# Side-chain swaps in a minibinder designed against LexA

The target was LexA, the SOS-response transcriptional repressor of Plesiocystis pacifica; the sequence used may represent a single domain of the protein.

Target sequence: MNAMDQLKQCRPLTARQARVLELIQVMTTERGYPPTRRELRDRLGLKSTTSVQEYLKALQAKGRIQLDAKVGRGIRIMGLLYLEK

Starting binder, 93 residues: MSEEEWREEDEREERENEEMREALKKKAADLLEERGMSLREARNEIRKEYERAKRRLERMKGPSSSPDRVRLRNKINLLRQLIEILEREERAQ

The predicted pose of the binder on its target:
């Protein structure tokens, strides 16, 4: 496998995906627990939690969060959001 | 901004991210094949670009999620991974 093939595993975010991830991290840090989808929707100015869920699934697919559908606050950050100084 | 506009910008940015990945792959290939650099020499050239991009990010203003900052972070992350790949291939020789 050459270097170019290995680079395919890098999963860069779009700006909206990064904004959602940053918001999750900020809210979790401020409170000690993760936000709900409704709270994210309201803070992002989106009209539906369906759009929020689509962003959460994208972030999970890119390895940035883990979702537990069985709990109401089931968003777990996978330890990788670096808020640059 | 509407949710439709968010979707359109996401689609554009996913394409831009793929174009960036392809451009960095081509750059690495050119260093090795067209300019005849060793793996270590190519890695050092990529590291120079990585360091320049990091310094540029440190000087940028605005929210960390702004499109320009996210695009530069994406480039930095790709460069870092490319450096790691080249290091791994160098050790395998």
């Amino acid at each position: 496998m050459n270097a170019m093939d290995q680079l395919k595993q890098c999963r860069p975010l779009t700006a909206r995906q990064a904004r959602v991830l940053e918001l999750i991290q900020v809210m979790t840090t401020e409170r000690g627990y993760p936000p709900t989808r409704r709270e994210l929707r309201d803070r992002l100015g989106l009209k539906s939690t369906t759009s929020v869920q689509e962003y959460l699934k994208a972030l999970q697919a890119k390895g940035r969060i883990q979702l537990d559908a069985k709990v109401g606050r089931g968003i777990r950050i996978m330890g990788l959001l670096y808020l640059e100084k | 901004m509407s949710e439709e506009e968010w979707r359109e910008e996401d689609e554009r940015e996913e394409r831009e991210n793929e174009e960036m990945r392809e451009a960095l792959k081509k750059k690495a290939a050119d260093l090795l094949e067209e300019r005849g650099m060793s793996l270590r020499e190519a890695r050092n050239e990529i590291r120079k670009e990585y360091e320049r991009a990091k310094r540029r990010l440190e000087r940028m203003k605005g929210p960390s999620s702004s499109p320009d900052r996210v695009r530069l972070r994406n480039k930095i992350n790709l460069l870092r991974q490319l450096i790691e790949i080249l290091e791994r291939e160098e050790r395998a020789q």

The site on LexA ran from a largely nonpolar helical patch (Ala3, Met4, Leu7 and Cys10), through a loop (Pro12 to Thr14), to a more polar surface around Arg16, Arg19 and Tyr55, bordered by Leu44 and Leu46. The binder's first helix lay along this site, joined by its third helix and the preceding loop. All structures and effects on binding were computed rather than measured, and are at best plausible estimates.

## R21I

Carrying R21I, the modelled complex appeared more stable than that of the starting design. In the binder's first helix, Arg21 had rested against target Leu7, whereas Ile21 met target Pro12; binder Lys25 also lost touch with Leu7. A compact hydrocarbon side chain probably suited these nonpolar surroundings better than a long, charged one. This mutant became the running best.

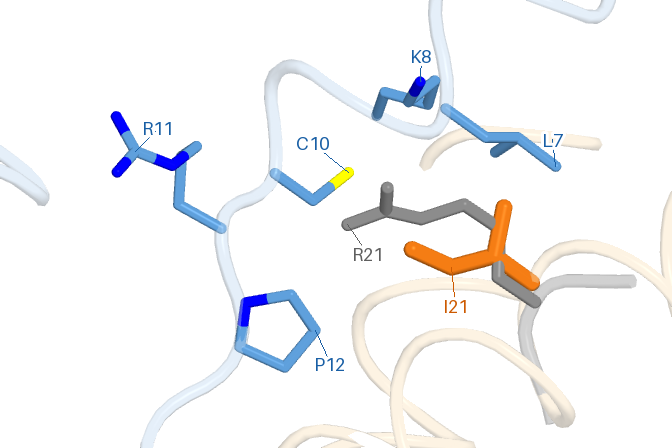
R21I, with the old side chain in gray, the new one in orange, and target residues including Leu7, Lys8 and Pro12 in blue. Each close-up shows one of several predicted models, with close polar atoms joined by dashes; a bond that most other predictions lack is treated as absent in the text.

## Y50R

Y50R could be thought of as a neutral swap for predicted binding. Neither tyrosine nor arginine at this position in the binder's second helix made lasting contact with LexA, which may explain why exchanging a ring for a positive charge mattered so little. The swap was not kept.

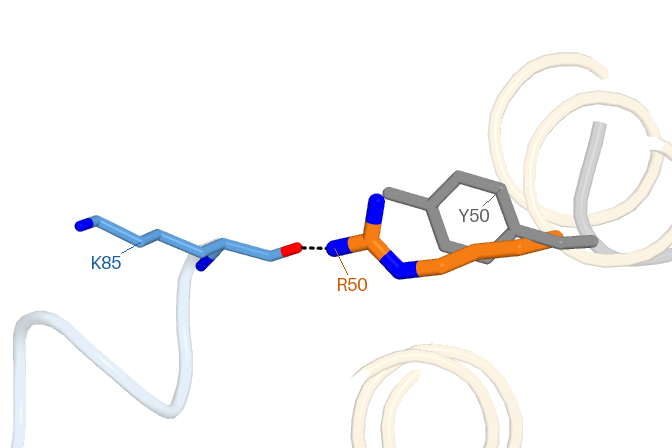
Y50R, shown with target Lys85.

## E13Y + E14D

Where E13Y + E14D was introduced, predicted affinity fell sharply. In the binder's first helix, Glu13 had formed a salt bridge with target Arg16 and a hydrogen bond to the backbone of target Ala15; Tyr13 merely leaned against Thr14 and Ala15. The shorter Asp14 kept the salt bridge to target Lys62 but lost Glu14's contacts with target Thr14 and Gln17. Binder Glu9 and Asp10 also lost their polar links to Arg16. Disruption of this network was the likely cause, although neither swap was isolated, and both were discarded.

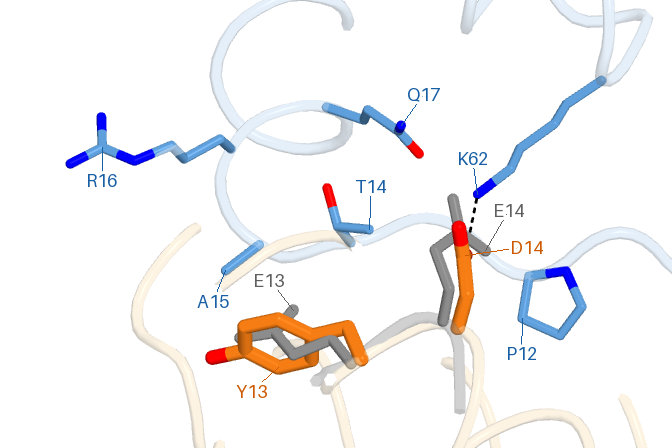
E13Y + E14D, with target Thr14, Ala15, Arg16, Gln17 and Lys62.

## E9L + E13R

E9L + E13R yielded a binder expected to grip LexA far less firmly than the running best. Both first-helix glutamates had engaged target Arg16, Glu9 through a backbone hydrogen bond and Glu13 through a salt bridge. The mutant could not be placed reliably on the target, so its contacts were unknown. Repulsion between the new Arg13 and target Arg16 was one possible explanation. The pair was dropped.

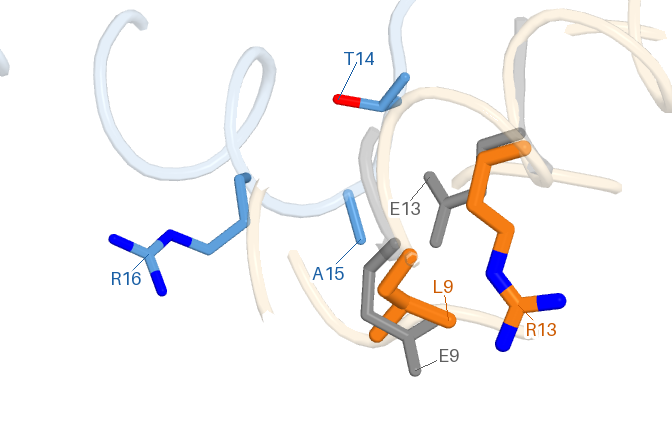
E9L + E13R, with target Thr14, Ala15 and Arg16.

## K25V + E58R

With K25V + E58R, the computed complex appeared more stable than the running best. Binder Lys25, in the first helix, had touched target Met4 and paired with target Asp5. Val25 gave up that salt bridge but nestled against both Ala3 and Met4. Elsewhere, binder Glu3, Glu22 and Gln81 gained contacts with target Ser48, Met4 and Leu7, respectively, while binder Leu82 and Glu89 lost theirs with Met4 and Ala3.

Position 58, in the second helix, did not engage LexA before or after. Valine's fit to the nonpolar patch was therefore the more visible explanation, but the two contributions could not be separated. Both swaps joined R21I in the running best.

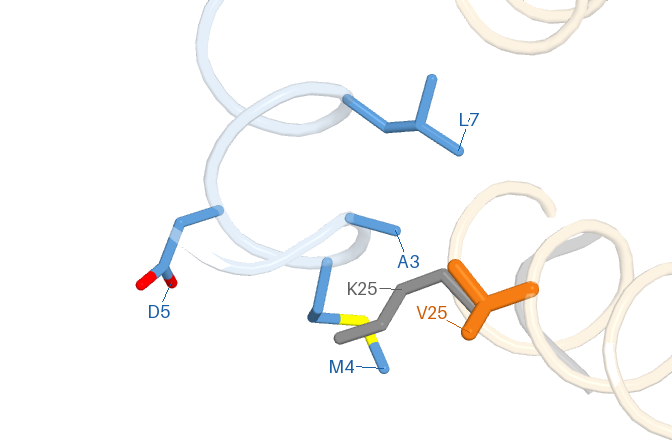
K25V, with target Ala3, Met4, Asp5 and Leu7.

## E3M + E13Y

E3M + E13Y amounted to a large downgrade in predicted binding. Near the start of the binder's first helix, Glu3 had hydrogen-bonded to target Ser51 and the backbone of Lys47 and Ser48. Met3, lacking a carboxylate, simply lay against target Ser51 and Tyr55. Tyr13 again forfeited the salt bridge to target Arg16, and binder Asp10 lost its own. Nonpolar contact seemed a poor substitute for these polar bonds, and neither swap was retained.

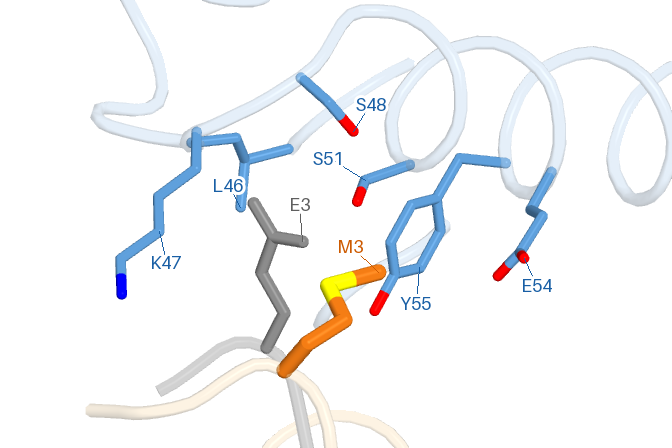
E3M, with target Leu46, Lys47, Ser48, Ser51 and Tyr55.

## D10W + S64Y

Where D10W + S64Y was made, computed affinity dropped steeply. Binder Asp10, in the first helix, had hydrogen-bonded to target Thr14 and Tyr55 while pairing with Arg16. The bulky Trp10 instead lay against target Glu54, Tyr55 and Ala58. In the binder's loop, Tyr64 still touched target Glu22 but lacked serine's hydrogen bond to it. Either loss could have contributed, and the running best was unchanged.

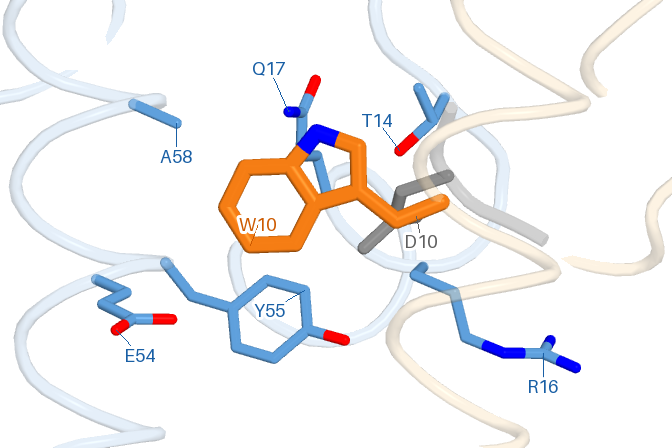
D10W, with target Thr14, Arg16, Glu54, Tyr55 and Ala58.

## L57V + R88A

L57V + R88A gave a binder predicted to hold LexA about as firmly as the running best. Position 57, in the second helix, had no persistent partner on the target in either form. In the third helix, Ala88 lost arginine's hydrogen bond to target Gln6, and binder Val25 parted from target Ala3. These contacts were apparently dispensable, but the swaps were not adopted.

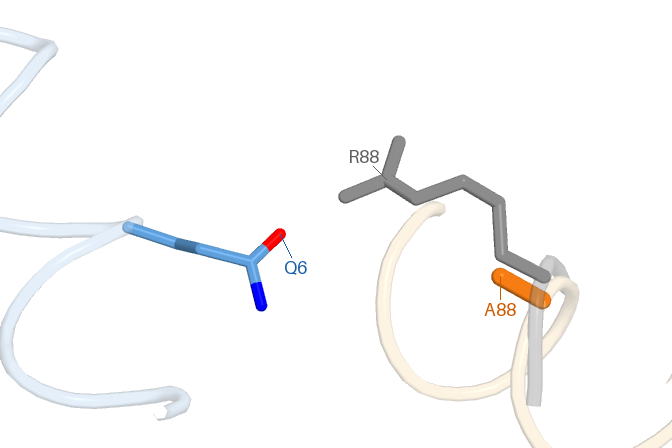
R88A, with target Gln6.

## R69S

Carrying R69S, the modelled complex appeared about as stable as the running best. Neither residue at this third-helix position engaged the target consistently. The hydrogen bond from binder Glu3 to the backbone of target Ser48 disappeared without evident cost. Arg69 was retained.

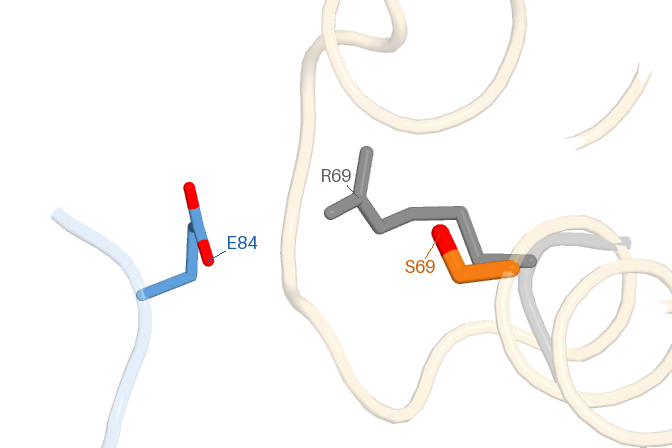
R69S, with target Glu84.

## N17L

N17L was best thought of as a major downgrade to predicted binding. Binder Asn17, in the first helix, had touched target Pro12 and hydrogen-bonded to the backbone of Leu13. Leucine, similar in size but nonpolar, kept only the Pro12 contact. Binder Glu9 and Asp10 also lost polar bonds to target Arg16, and binder Trp6 left target Arg19. The amide may thus have helped to align the helix along the target loop. The swap was rejected.

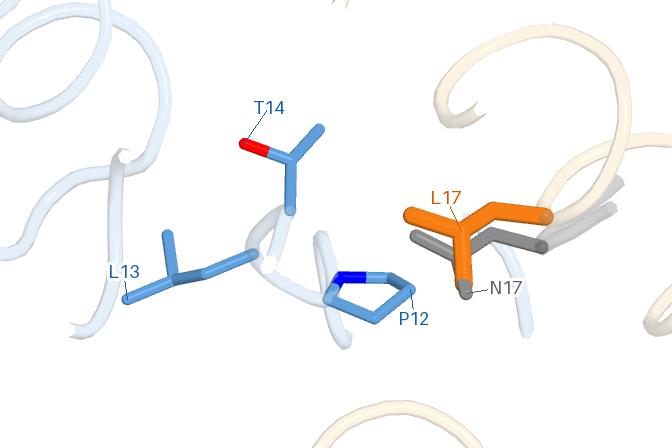
N17L, with target Pro12, Leu13 and Thr14.

## L78F

Where L78F was made, predicted affinity slipped. Leu78, in the binder's third helix, had fitted against target Leu7 and Cys10, whereas Phe78 reached only Leu7. Although binder Gln81 and Glu84 gained hydrogen bonds to target Gln6, binder Ile21 separated from target Leu7 and Lys8, and binder Glu22 from Met4. The larger ring probably disturbed the way the two helices shared this patch. Leu78 stayed.

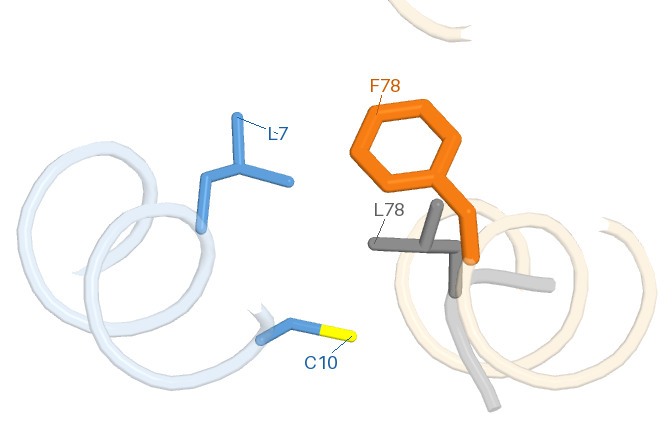
L78F, with target Leu7 and Cys10.

## S65A

S65A yielded a binder expected to grip the target about as firmly as the running best. Serine and alanine at this loop position both rested against target Arg19, suggesting that the hydroxyl added little. The swap was not carried forward.

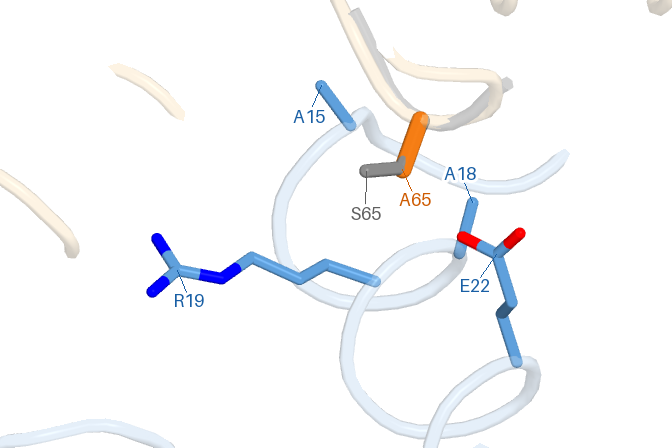
S65A, with target Ala15, Ala18, Arg19 and Glu22.

## E3N + W6P

With E3N + W6P, the computed complex appeared less stable than the running best. The shorter, neutral Asn3 kept none of Glu3's hydrogen bonds to the target. Binder Trp6 had spread across target Arg16, Arg19, Leu44, Leu46 and Tyr55, but Pro6 met only Arg16. The lost bonds, the smaller contact surface and proline's tendency to disturb a helix could each have played a part. Both swaps were discarded.

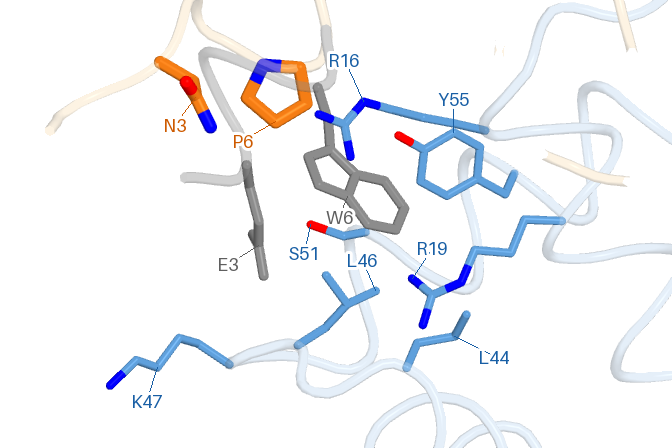
E3N + W6P, with target Arg16, Arg19, Leu44, Leu46, Ser51 and Tyr55.

## E22A

E22A could be regarded as neutral for predicted binding. Alanine at this position in the binder's first helix touched target Met4 as glutamate had, so that contact apparently needed no charge. Binder Glu3 again lost its bond to target Ser48 with little consequence. The running best stood.

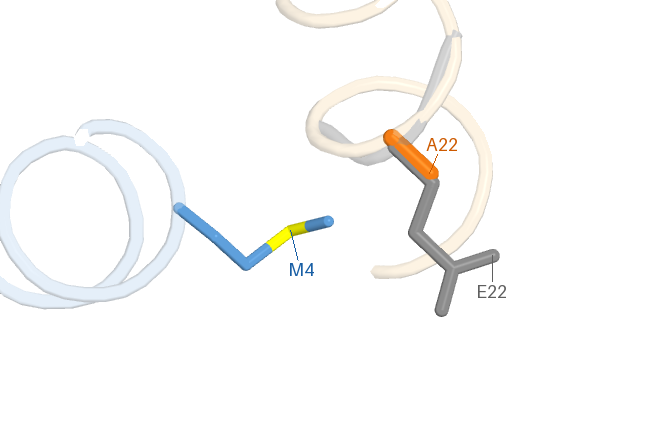
E22A, with target Met4.

## D10E

Where D10E was introduced, modelled affinity declined. Binder Glu10 kept the hydrogen bond to target Thr14 but lost aspartate's bond to Tyr55 and its salt bridge to Arg16. Binder Trp6 and Glu9 took up bonds to those partners, yet binder Glu3 left the target's Leu46 to Ser48 loop and approached the like-charged target Glu54. One extra methylene seemed enough to unsettle the network, even with the charge conserved. Asp10 was kept.

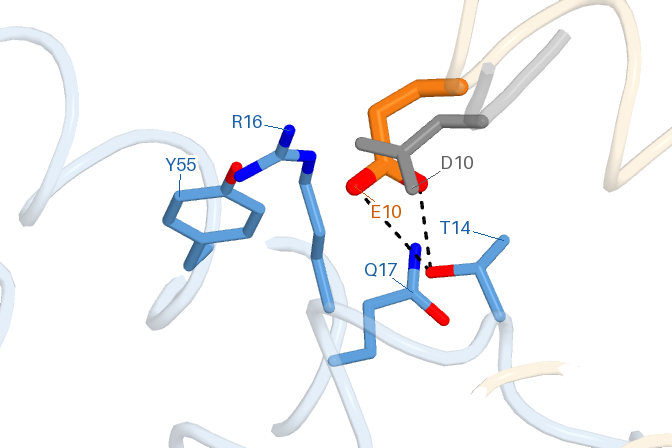
D10E, with target Thr14, Arg16, Gln17 and Tyr55.

## E13V + I21L

E13V + I21L produced a binder predicted to hold LexA far less firmly than the running best. Binder Glu13 had bonded to target Ala15 and Arg16, while Ile21 by this stage lay against target Leu7 and Lys8. No dependable arrangement of the mutant complex emerged. Loss of the carboxylate would fit the other mutants at position 13, but a cost from Leu21 could not be excluded. Neither swap was kept.

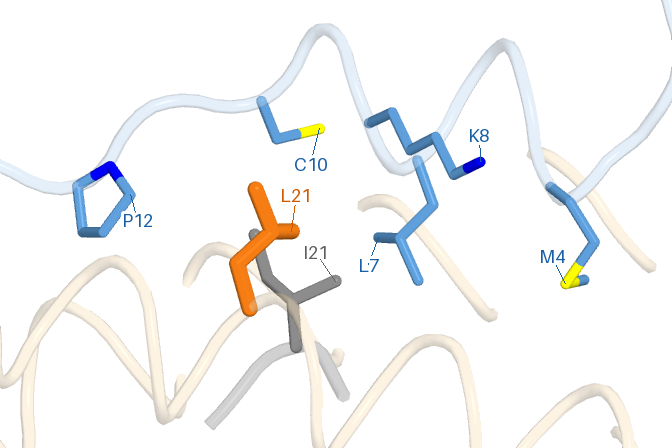
I21L, with target Met4, Leu7, Lys8, Cys10 and Pro12.

## D10P

Carrying D10P, the modelled complex appeared much less stable than the running best. Binder Pro10 only grazed target Thr14, Arg16 and Tyr55, to which aspartate had bonded, and binder Glu9 and Glu13 lost their polar links to Arg16. Proline lacks both a carboxylate and a backbone amide hydrogen, so it probably strained the helix as well as removing an anchor. The swap was rejected.

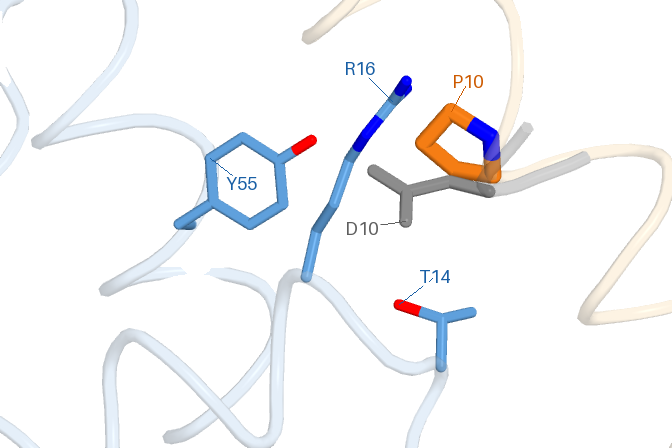
D10P, with target Thr14, Arg16 and Tyr55.

## R73Y

R73Y amounted to a neutral swap for predicted binding. In the binder's third helix, Arg73 had only brushed target Tyr82, whereas Tyr73 settled against it. The added aromatic contact brought no clear benefit, and the swap was not adopted.

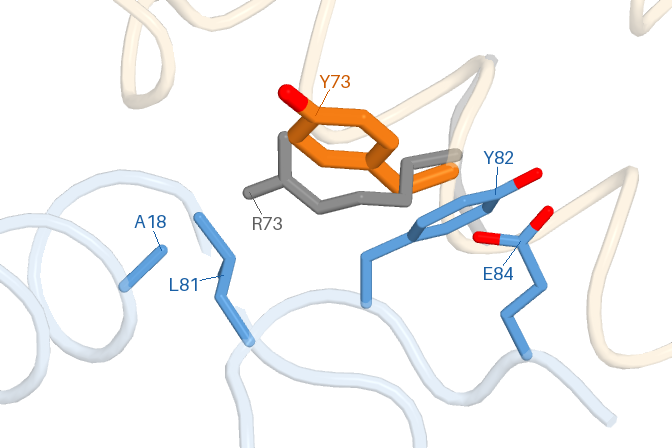
R73Y, with target Ala18, Leu81, Tyr82 and Glu84.

## The design carrying R21I + K25V + E58R

The best design overall combined R21I + K25V + E58R. It was predicted to bind far better than the starting design, and its interface was modelled with confidence.

Final sequence: MSEEEWREEDEREERENEEMIEALVKKAADLLEERGMSLREARNEIRKEYERAKRRLRRMKGPSSSPDRVRLRNKINLLRQLIEILEREERAQ

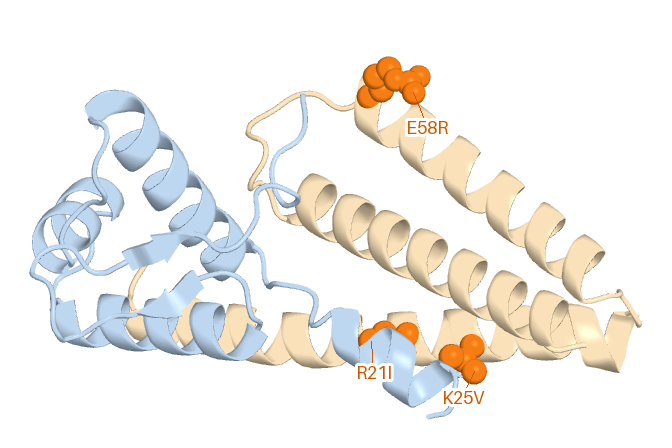
The whole final complex, with LexA in pale blue, the binder in pale orange, and the side chains changed by R21I + K25V + E58R as orange spheres.

## What LexA wanted from a binder

Opposite the polar part of the site, the predictions favored precisely placed polar side chains on the binder's first helix. These were aspartate at position 10 for target Thr14, Arg16 and Tyr55, and asparagine at 17 for the backbone of target Leu13. Glutamates at 3, 13 and 14 and a broad tryptophan ring at 6 also appeared to carry the interface, although each was changed only alongside another residue.

Opposite the nonpolar patch from target Ala3 to Cys10, the predictions favored modest aliphatic side chains on the binder: isoleucine at 21, leucine at 78 and valine at 25, the last tested only together with Arg58. Binder positions 22, 50, 57, 65, 69, 73 and 88 tolerated the swaps tried without gain. The changes to avoid, by these predictions, were replacing the first helix's polar anchors with hydrophobic residues, lengthening Asp10, enlarging Leu78 to a ring, putting proline in the contacting part of the first helix and, probably, setting a positive charge against target Arg16.